# Mutating a Minibinder Against a DUF567 Protein

The target is a DUF567-domain-containing protein from Neocallimastix californiae, possibly a single domain of it: MELVNDRDREVTNPKNPIIAINQRFVHDKEITLLLKEKILSFSNEDYIVKDTEGISYFKCKGKAFSIRDKKFINDTDNNPILVIQNKILSLKGQMDLLDGKDNSKVIGKITPDSLLVKKKFTVQFYNKSTSNIEYVDMNCDYSGSICEVIYHEGKEETLICEITKKELEEKYALSSQDDYYIKIAPGVDSALMMAIALCFDDFKNEQTYK

The starting design is a 77-residue minibinder: MKKRKMTKEEKKLVMALIKLHDALGAKFRKKRREGDLTPEEFVKMMDKRERILDMIDHVENGGSVAGLEEFIKELEE

Folding the sequences together gives this model.
């Protein structure tokens, strides 16, 4: 789906729930999580991911615990959930999603569809609800302001998550950093969407770094 | 950033691998959008792209390019 004209589309729950990590991360309502741009690159402190109502959902481990090729996502009780690993350090060609408790287990993969133009990505995962290997598409705009996450059920396309960065107007006028708003449909594993958002931030900032 | 300077031959091979990867990516995305991809086909295509990425990394780290043409030929099948 090309979403050039529908920047403010509603996210919709899929027919089959997406349970990639664990059922406990799948909520009955739409939630919107907040993430600061480049938080894992510049912060020495752990970052608590909250929704727009101030409820805490995840803890991203700070730079002091970072191994250069890995990012750690824990729950709010600091239990390991996911590790995001850059598979190829010299070229960001794939991010592996590893089980937080067993880092030898690859539970998902995020790969750009083009190494030359990194704006469309494929996210592979095992969906526990369907017992199948499935995928979602990340469709990012050229400016890095929006990433739309599309789930395919046959020919049906469902917008299950929208990641938006506010470029012009922001509550953080004192900083060059902006918030990402991660709007997640009901019935969608929010831990998977959190990993997608962190990867989107990382890929976007690589483009500007070049 | 750890960097080794690649030879002109190595750079040409890496660019060929990047183009192969991107061509597969475009074909793959089209088939997904059309609903014309089984889970088995999806995994095979993802594995093929991953093998291309591994070879790019291999060349960039100074690995032998012997057998690279055979690798490319295998993947073009």
């Amino acid at each position: 789906m090309e979403l050039v004209n529908d920047r403010d589309r509603e996210v919709t729950n899929p027919k089959n729930p997406i349970i990639a990590i664990n059922q406990r991360f799948v909520h009955d309502k739409e939630i919107t999580l907040l993430l600061k741009e480049k938080i894992l690159s510049f912060s020495n402190e752990d970052y608590i991911v909250k929704d727009t109502e101030g409820i805490s959902y995840f803890k991203c481990k700070g730079k002091a615990f970072s191994i250069r090729d890995k990012k750690f996502i824990n729950d709010t009780d600091n239990n390991p959930i996911l590790v995001i690993q850059n598979k190829i350090l010299s070229l960001k060609g794939q991010m592996d999603l590893l089980d937080g408790k067993d880092n030898s287990k690859v539970i998902g993969k995020i790969t750009p569809d083009s190494l030359l133009v990194k704006k469309k990505f494929t996210v592979q995962f095992y969906n526990k609800s369907t017992s199948n290997i499935e995928y979602v598409d990340m469709n990012c705009d050229y400016s890095g302001s929006i990433c739309e996450v599309i789930y395919h059920e046959g020919k049906e396309e469902t917008l299950i998550c929208e990641i938006t960065k506010k470029e012009l107007e922001e509550k953080y006028a004192l900083s060059s950093q902006d918030d990402y708003y991660i709007k997640i449909a009901p019935g969608v594993d929010s831990a998977l969407m959190m990993a997608i958002a962190l990867c989107f931030d990382d890929f976007k900032n690589e483009q500007t770094y070049k | 950033m750890k960097k080794r300077k690649m030879t002109k031959e190595e750079k040409k091979l890496v660019m060929a691998l990047i183009k192969l990867h991107d061509a597969l990516g475009a074909k793959f995305r089209k088939k997904r959008r059309e609903g014309d991809l089984t889970p088995e086909e999806f995994v095979k295509m993802m594995d093929k792209r991953e093998r291309i990425l591994d070879m790019i990394d291999h060349v960039e780290n100074g690995g032998s390019v012997a057998g690279l043409e055979e690798f490319i030929k295998e993947l073009e099948e």

The site is a face of β-strands with adjoining loops. On the target, the strands present T122, Q124, I133, Y135 and D137, one loop carries D113, S114, L115 and L116, and another runs from K87 to Q94. The binder meets this surface with two helices: helix 1 lies along the D113 loop and neighboring strands, while helix 2 extends from I133 to the K87 loop.

All structures and binding outcomes here are computational predictions, and none has been measured. Each trial makes one mutation in the reference, the best design so far, which is initially the starting design.

1. V43L, in helix 2, leaves predicted affinity about the same. The binder's valine rests against target I133, and leucine does likewise. The larger side chain finds no new partner, suggesting that either aliphatic residue serves this small hydrophobic contact. The reference keeps V43.

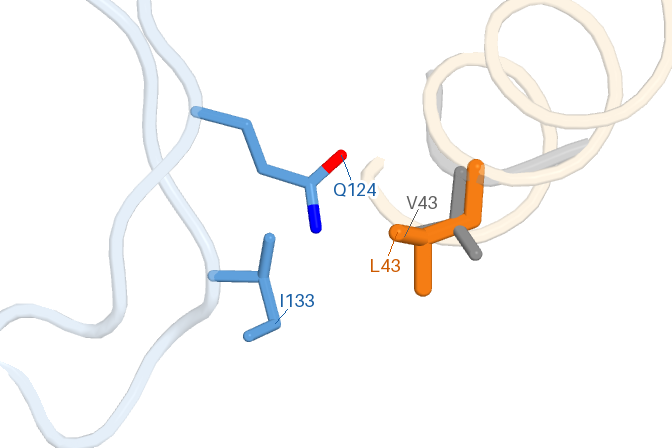
V43L near target Q124 and I133, with the old side chain in gray, the new one in orange and target residues in blue. These views use one predicted model apiece and draw its polar contacts as dashes; the text goes by what most predictions agree on, which may be fewer bonds.

2. I18E, in helix 1, is predicted to impair binding. Isoleucine lies against target L115 and L116, whereas glutamate retains only L115. Binder D22 also loses its hydrogen bond to the L116 backbone, and in helix 2, L53 and E60 lose their contacts with target G93 and S90. A carboxylate is costly to desolvate beside leucines, and it probably unsettles the binder's seating on this loop. I18 stays.

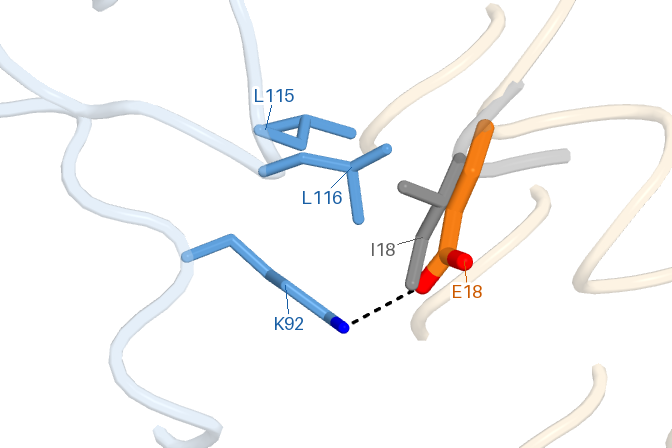
I18E, shown with target K92, L115 and L116.

3. With P39Q, in helix 2, predicted affinity hardly moves. Proline only grazes target I133, while the longer glutamine reaches both I133 and N132. The added contact brings no evident benefit, perhaps because it lies at the edge of the site. The mutation is not retained.

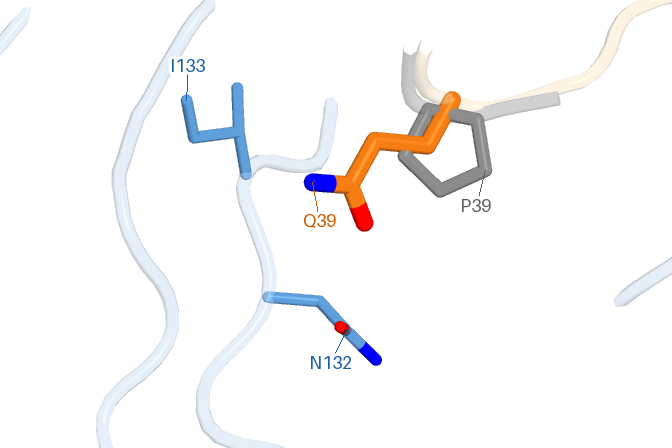
P39Q beside target N132 and I133.

4. E41A, also in helix 2, is computed to be neutral. Neither glutamate nor alanine makes a persistent contact with the target, so removing the charge takes nothing directly from the interface. The reference is unchanged.

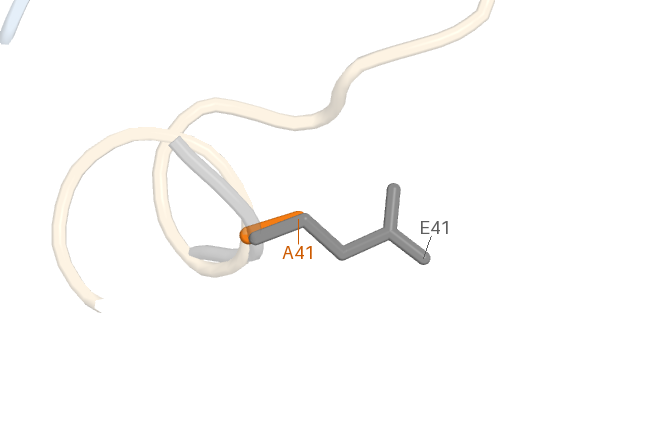
E41A, with no target residue near enough to be drawn.

5. R33K, in helix 1, has little effect on predicted binding. Arginine has no lasting partner on the target, and lysine merely brushes target E157. The exchange preserves the positive charge and creates no salt bridge, consistent with a peripheral position. R33 remains.

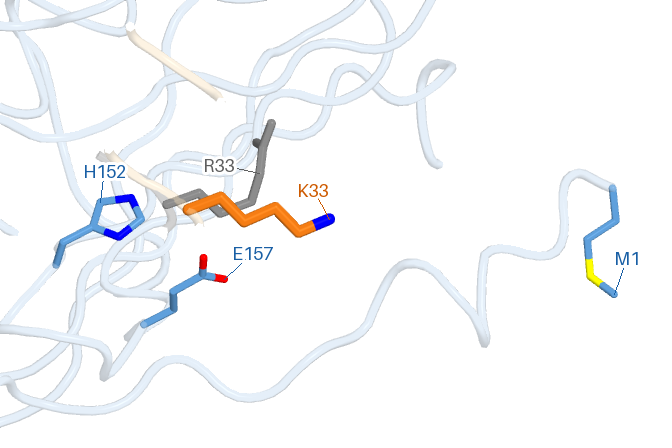
R33K, with target M1, H152 and E157.

6. R32Q, in helix 1, is predicted to improve binding. Arginine forms salt bridges with target D113 and D137, hydrogen-bonds to T122, and lies against T122 and Y135. Glutamine keeps the Y135 contact and instead makes hydrogen bonds to Y135, D137 and H152. Its binder neighbors adjust: F28 reaches Y135, and R29 trades a hydrogen bond to N139 for bonds to T122 and the F121 backbone.

Giving up salt bridges can thus be favorable in the model. A plausible reading is that the shorter, neutral amide suits the surface around Y135 and leaves room for R29, which already engages both aspartates. The R32Q design becomes the reference.

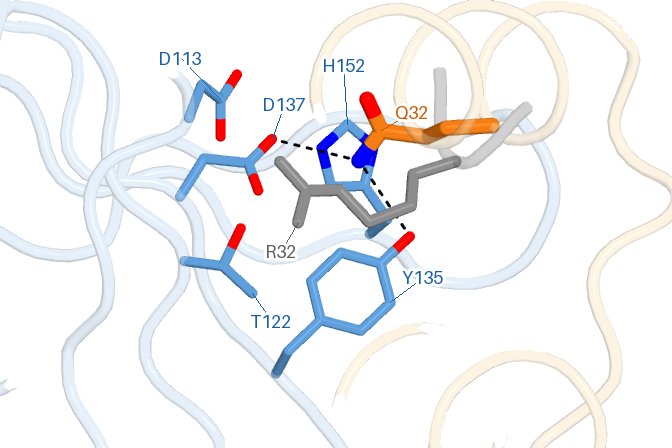
R32Q among target D113, T122, Y135, D137 and H152.

7. P39T yields a predicted affinity close to that of the reference. Threonine, like proline, makes only glancing contact with target I133, and its hydroxyl finds no hydrogen-bond partner on the target. Proline is kept.

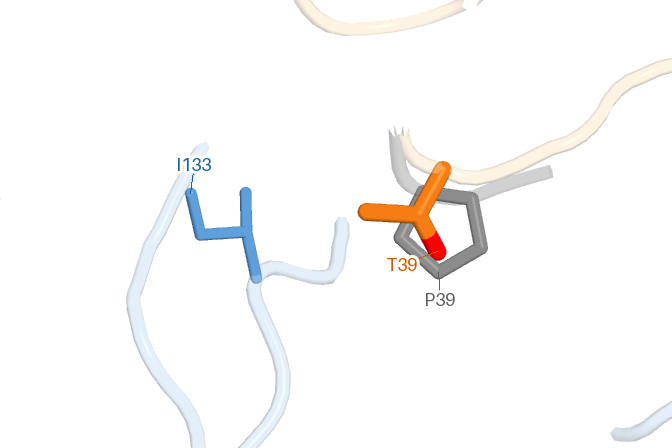
P39T next to target I133.

8. Predicted affinity falls with R49L, in helix 2. Arginine donates a hydrogen bond to the backbone of target P112, while leucine has no steady contact at all. Elsewhere, binder F28 leaves Y135 and R29 moves away from K120. New contacts, from binder M46 to T111 and from D57 to S90, do not make up the difference. The position appears to need a long side chain with a donor at its tip, and leucine offers neither the reach nor the donor. R49 is retained.

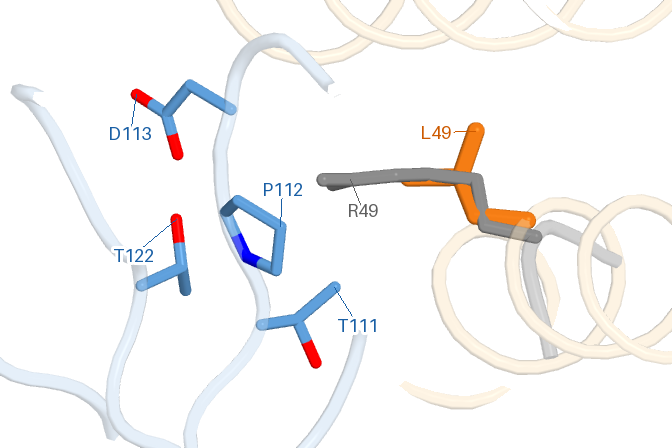
R49L, shown with target T111, P112, D113 and T122.

9. L53Y, in helix 2, is computed to bind about as well as the reference. Leucine sits among target I88, G93, Q94 and L115. Tyrosine preserves these contacts, adds L91, and hydrogen-bonds to the backbone of L91 and Q94. Binder P39 gains contact with N132 and R49 bonds to T111, but R29 loses its bond to the F121 backbone and E60 its bond to S90. The gains and losses may offset each other, which shows why a richer set of local contacts cannot be judged alone. L53 stays.

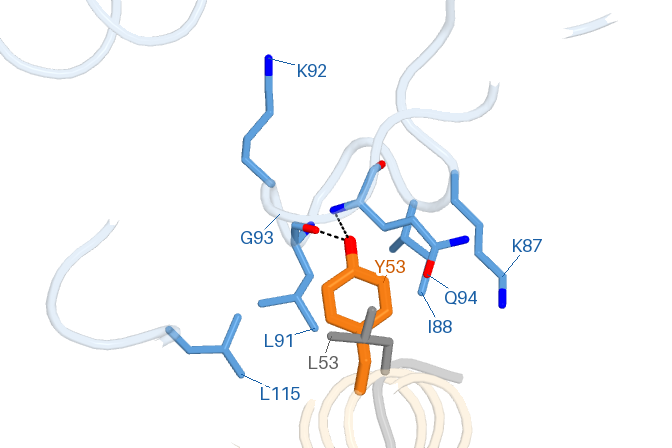
L53Y amid target K87, I88, L91, K92, G93, Q94 and L115.

10. R29Y, in helix 1, is computed to be unfavorable. Although it lies close to the like charge of target K120, arginine forms salt bridges with D113 and D137 and hydrogen bonds with T122 and the F121 backbone. Tyrosine keeps only a faint contact with D113, and binder F28 loses Y135. The likely cause is that an uncharged side chain cannot take over this network around the aspartates. The reference keeps R29.

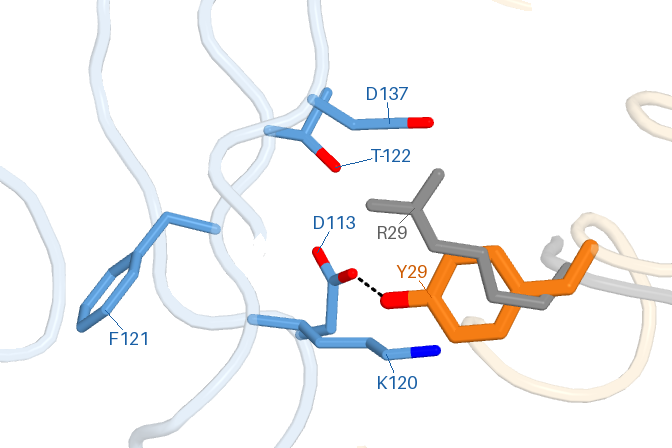
R29Y, with target D113, K120, F121, T122 and D137.

11. E50Y, in helix 2, produces no clear change in predicted affinity. Glutamate forms salt bridges with target K87 and K109 and a hydrogen bond with Q94, but also lies near the negative D96. Tyrosine rests against Q94, K109 and Q124 and hydrogen-bonds to Q124, while binder L53 loses contact with G93. Aromatic packing and relief from charge repulsion may compensate for the lost salt bridges. The mutation is not carried forward.

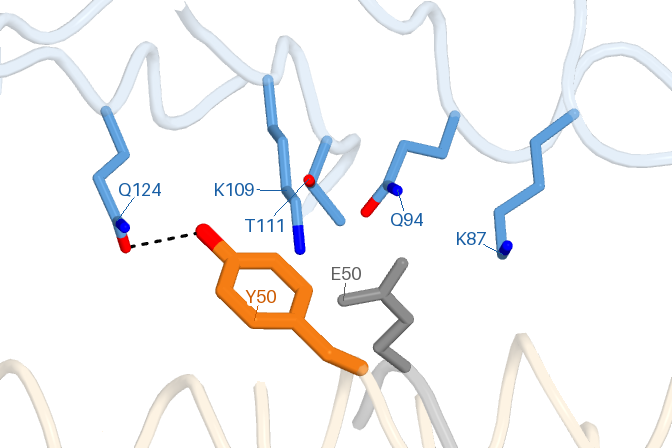
E50Y among target K87, Q94, K109, T111 and Q124.

12. Predicted binding is essentially unaffected by K11Q, in helix 1. Neither side chain engages the target consistently, so this charge seems to contribute little to recognition. K11 remains.

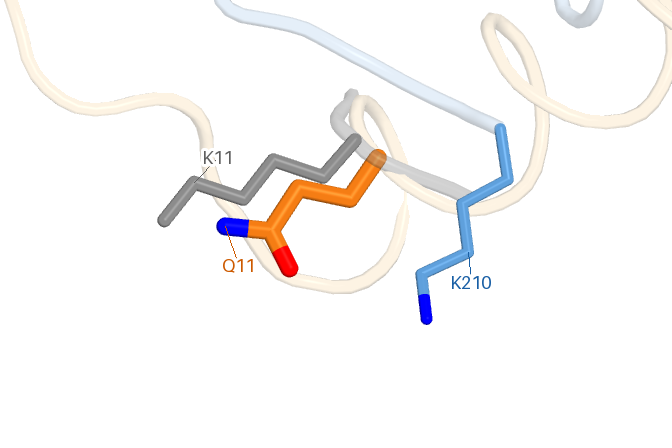
K11Q, shown with target K210.

13. P39A leaves predicted affinity level with the reference. Alanine gives up proline's marginal contact with target I133 at no apparent cost. Since glutamine and threonine are also neutral here, the interface seems to depend little on this side chain. The reference is unchanged.

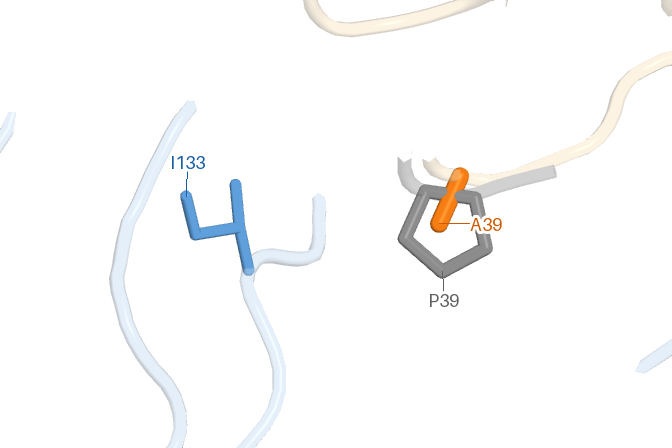
P39A near target I133.

14. With F28R, in helix 1, predicted affinity rises. Phenylalanine lies against target T122 and Y135. Arginine keeps the Y135 contact, hydrogen-bonds to T122, and forms salt bridges with D113 and D137. Binder R29 gives up its T122 bond and its packing against D113, but settles against D137 and bonds to N139 and the M138 backbone. Binder Q32 loses its hydrogen bond to D137.

Arginine probably suits this position because it can cover the tyrosine while also satisfying the nearby polar and acidic groups. Its partners are those that R32 has in the starting design, suggesting that the position from which a charge approaches matters. F28R joins R32Q in the new reference.

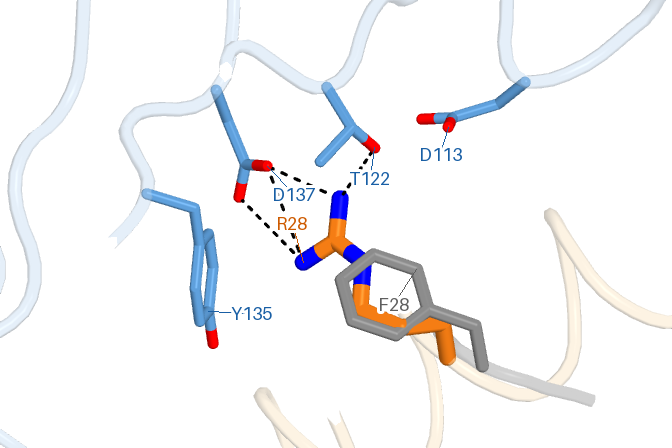
F28R among target D113, T122, Y135 and D137.

15. For R29N, predicted affinity is lower. Arginine makes salt bridges with target D113 and D137 and hydrogen bonds with N139 and the backbone of F121 and M138. Asparagine bonds to D113 and K120 but does not reach the others. Binder R28 loses Y135 and comes close to the positive K120, while E50 approaches the negative D96. As with tyrosine, the loss of a long, charged hydrogen-bond donor is the likely explanation, even with R28 alongside. R29 is kept.

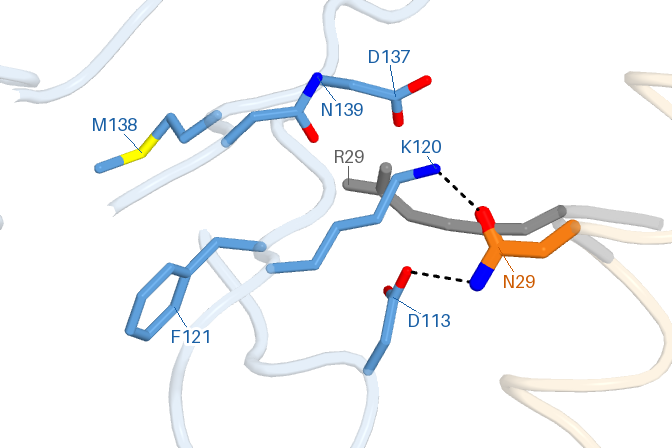
R29N, with target D113, K120, F121, D137, M138 and N139.

The best design is the reference from trial 14, carrying F28R and R32Q. Its interface is modeled with confidence, and its predicted affinity is higher than that of the starting design. Its sequence is: MKKRKMTKEEKKLVMALIKLHDALGAKRRKKQREGDLTPEEFVKMMDKRERILDMIDHVENGGSVAGLEEFIKELEE

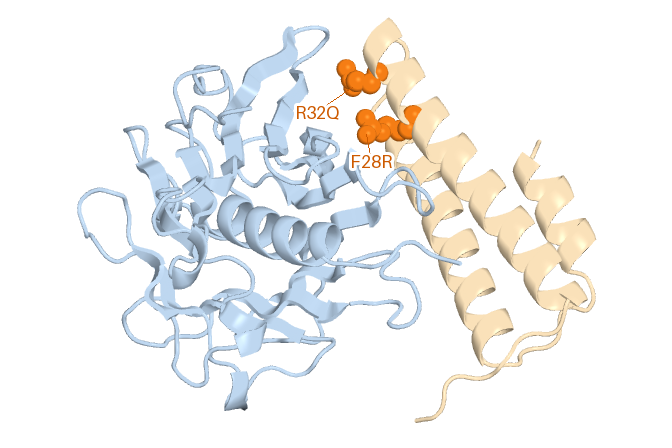
The final complex, with the target in pale blue, the binder in pale orange and the side chains that differ from the start as orange spheres.

Against this target, the predictions favor arginines at binder positions 28 and 29, facing target D113 and D137, with a neutral glutamine at 32 beside Y135 and H152. They also favor a long hydrogen-bond donor at 49 for the P112 backbone, and a hydrophobic residue at 18 against L115 and L116. Binder D22 bonds to that same loop, and F42 and M46 cover the strand surface around T122, though these residues are not varied and their importance is inferred from contacts alone.

There is more latitude elsewhere: valine or leucine at 43, glutamate or tyrosine at 50, and leucine or tyrosine at 53 give similar predicted binding, and positions 11, 33, 39 and 41 tolerate the substitutions tried. The changes to avoid, according to the predictions, are an acidic residue at 18, an uncharged replacement for R29, and a shorter, nonpolar side chain at 49.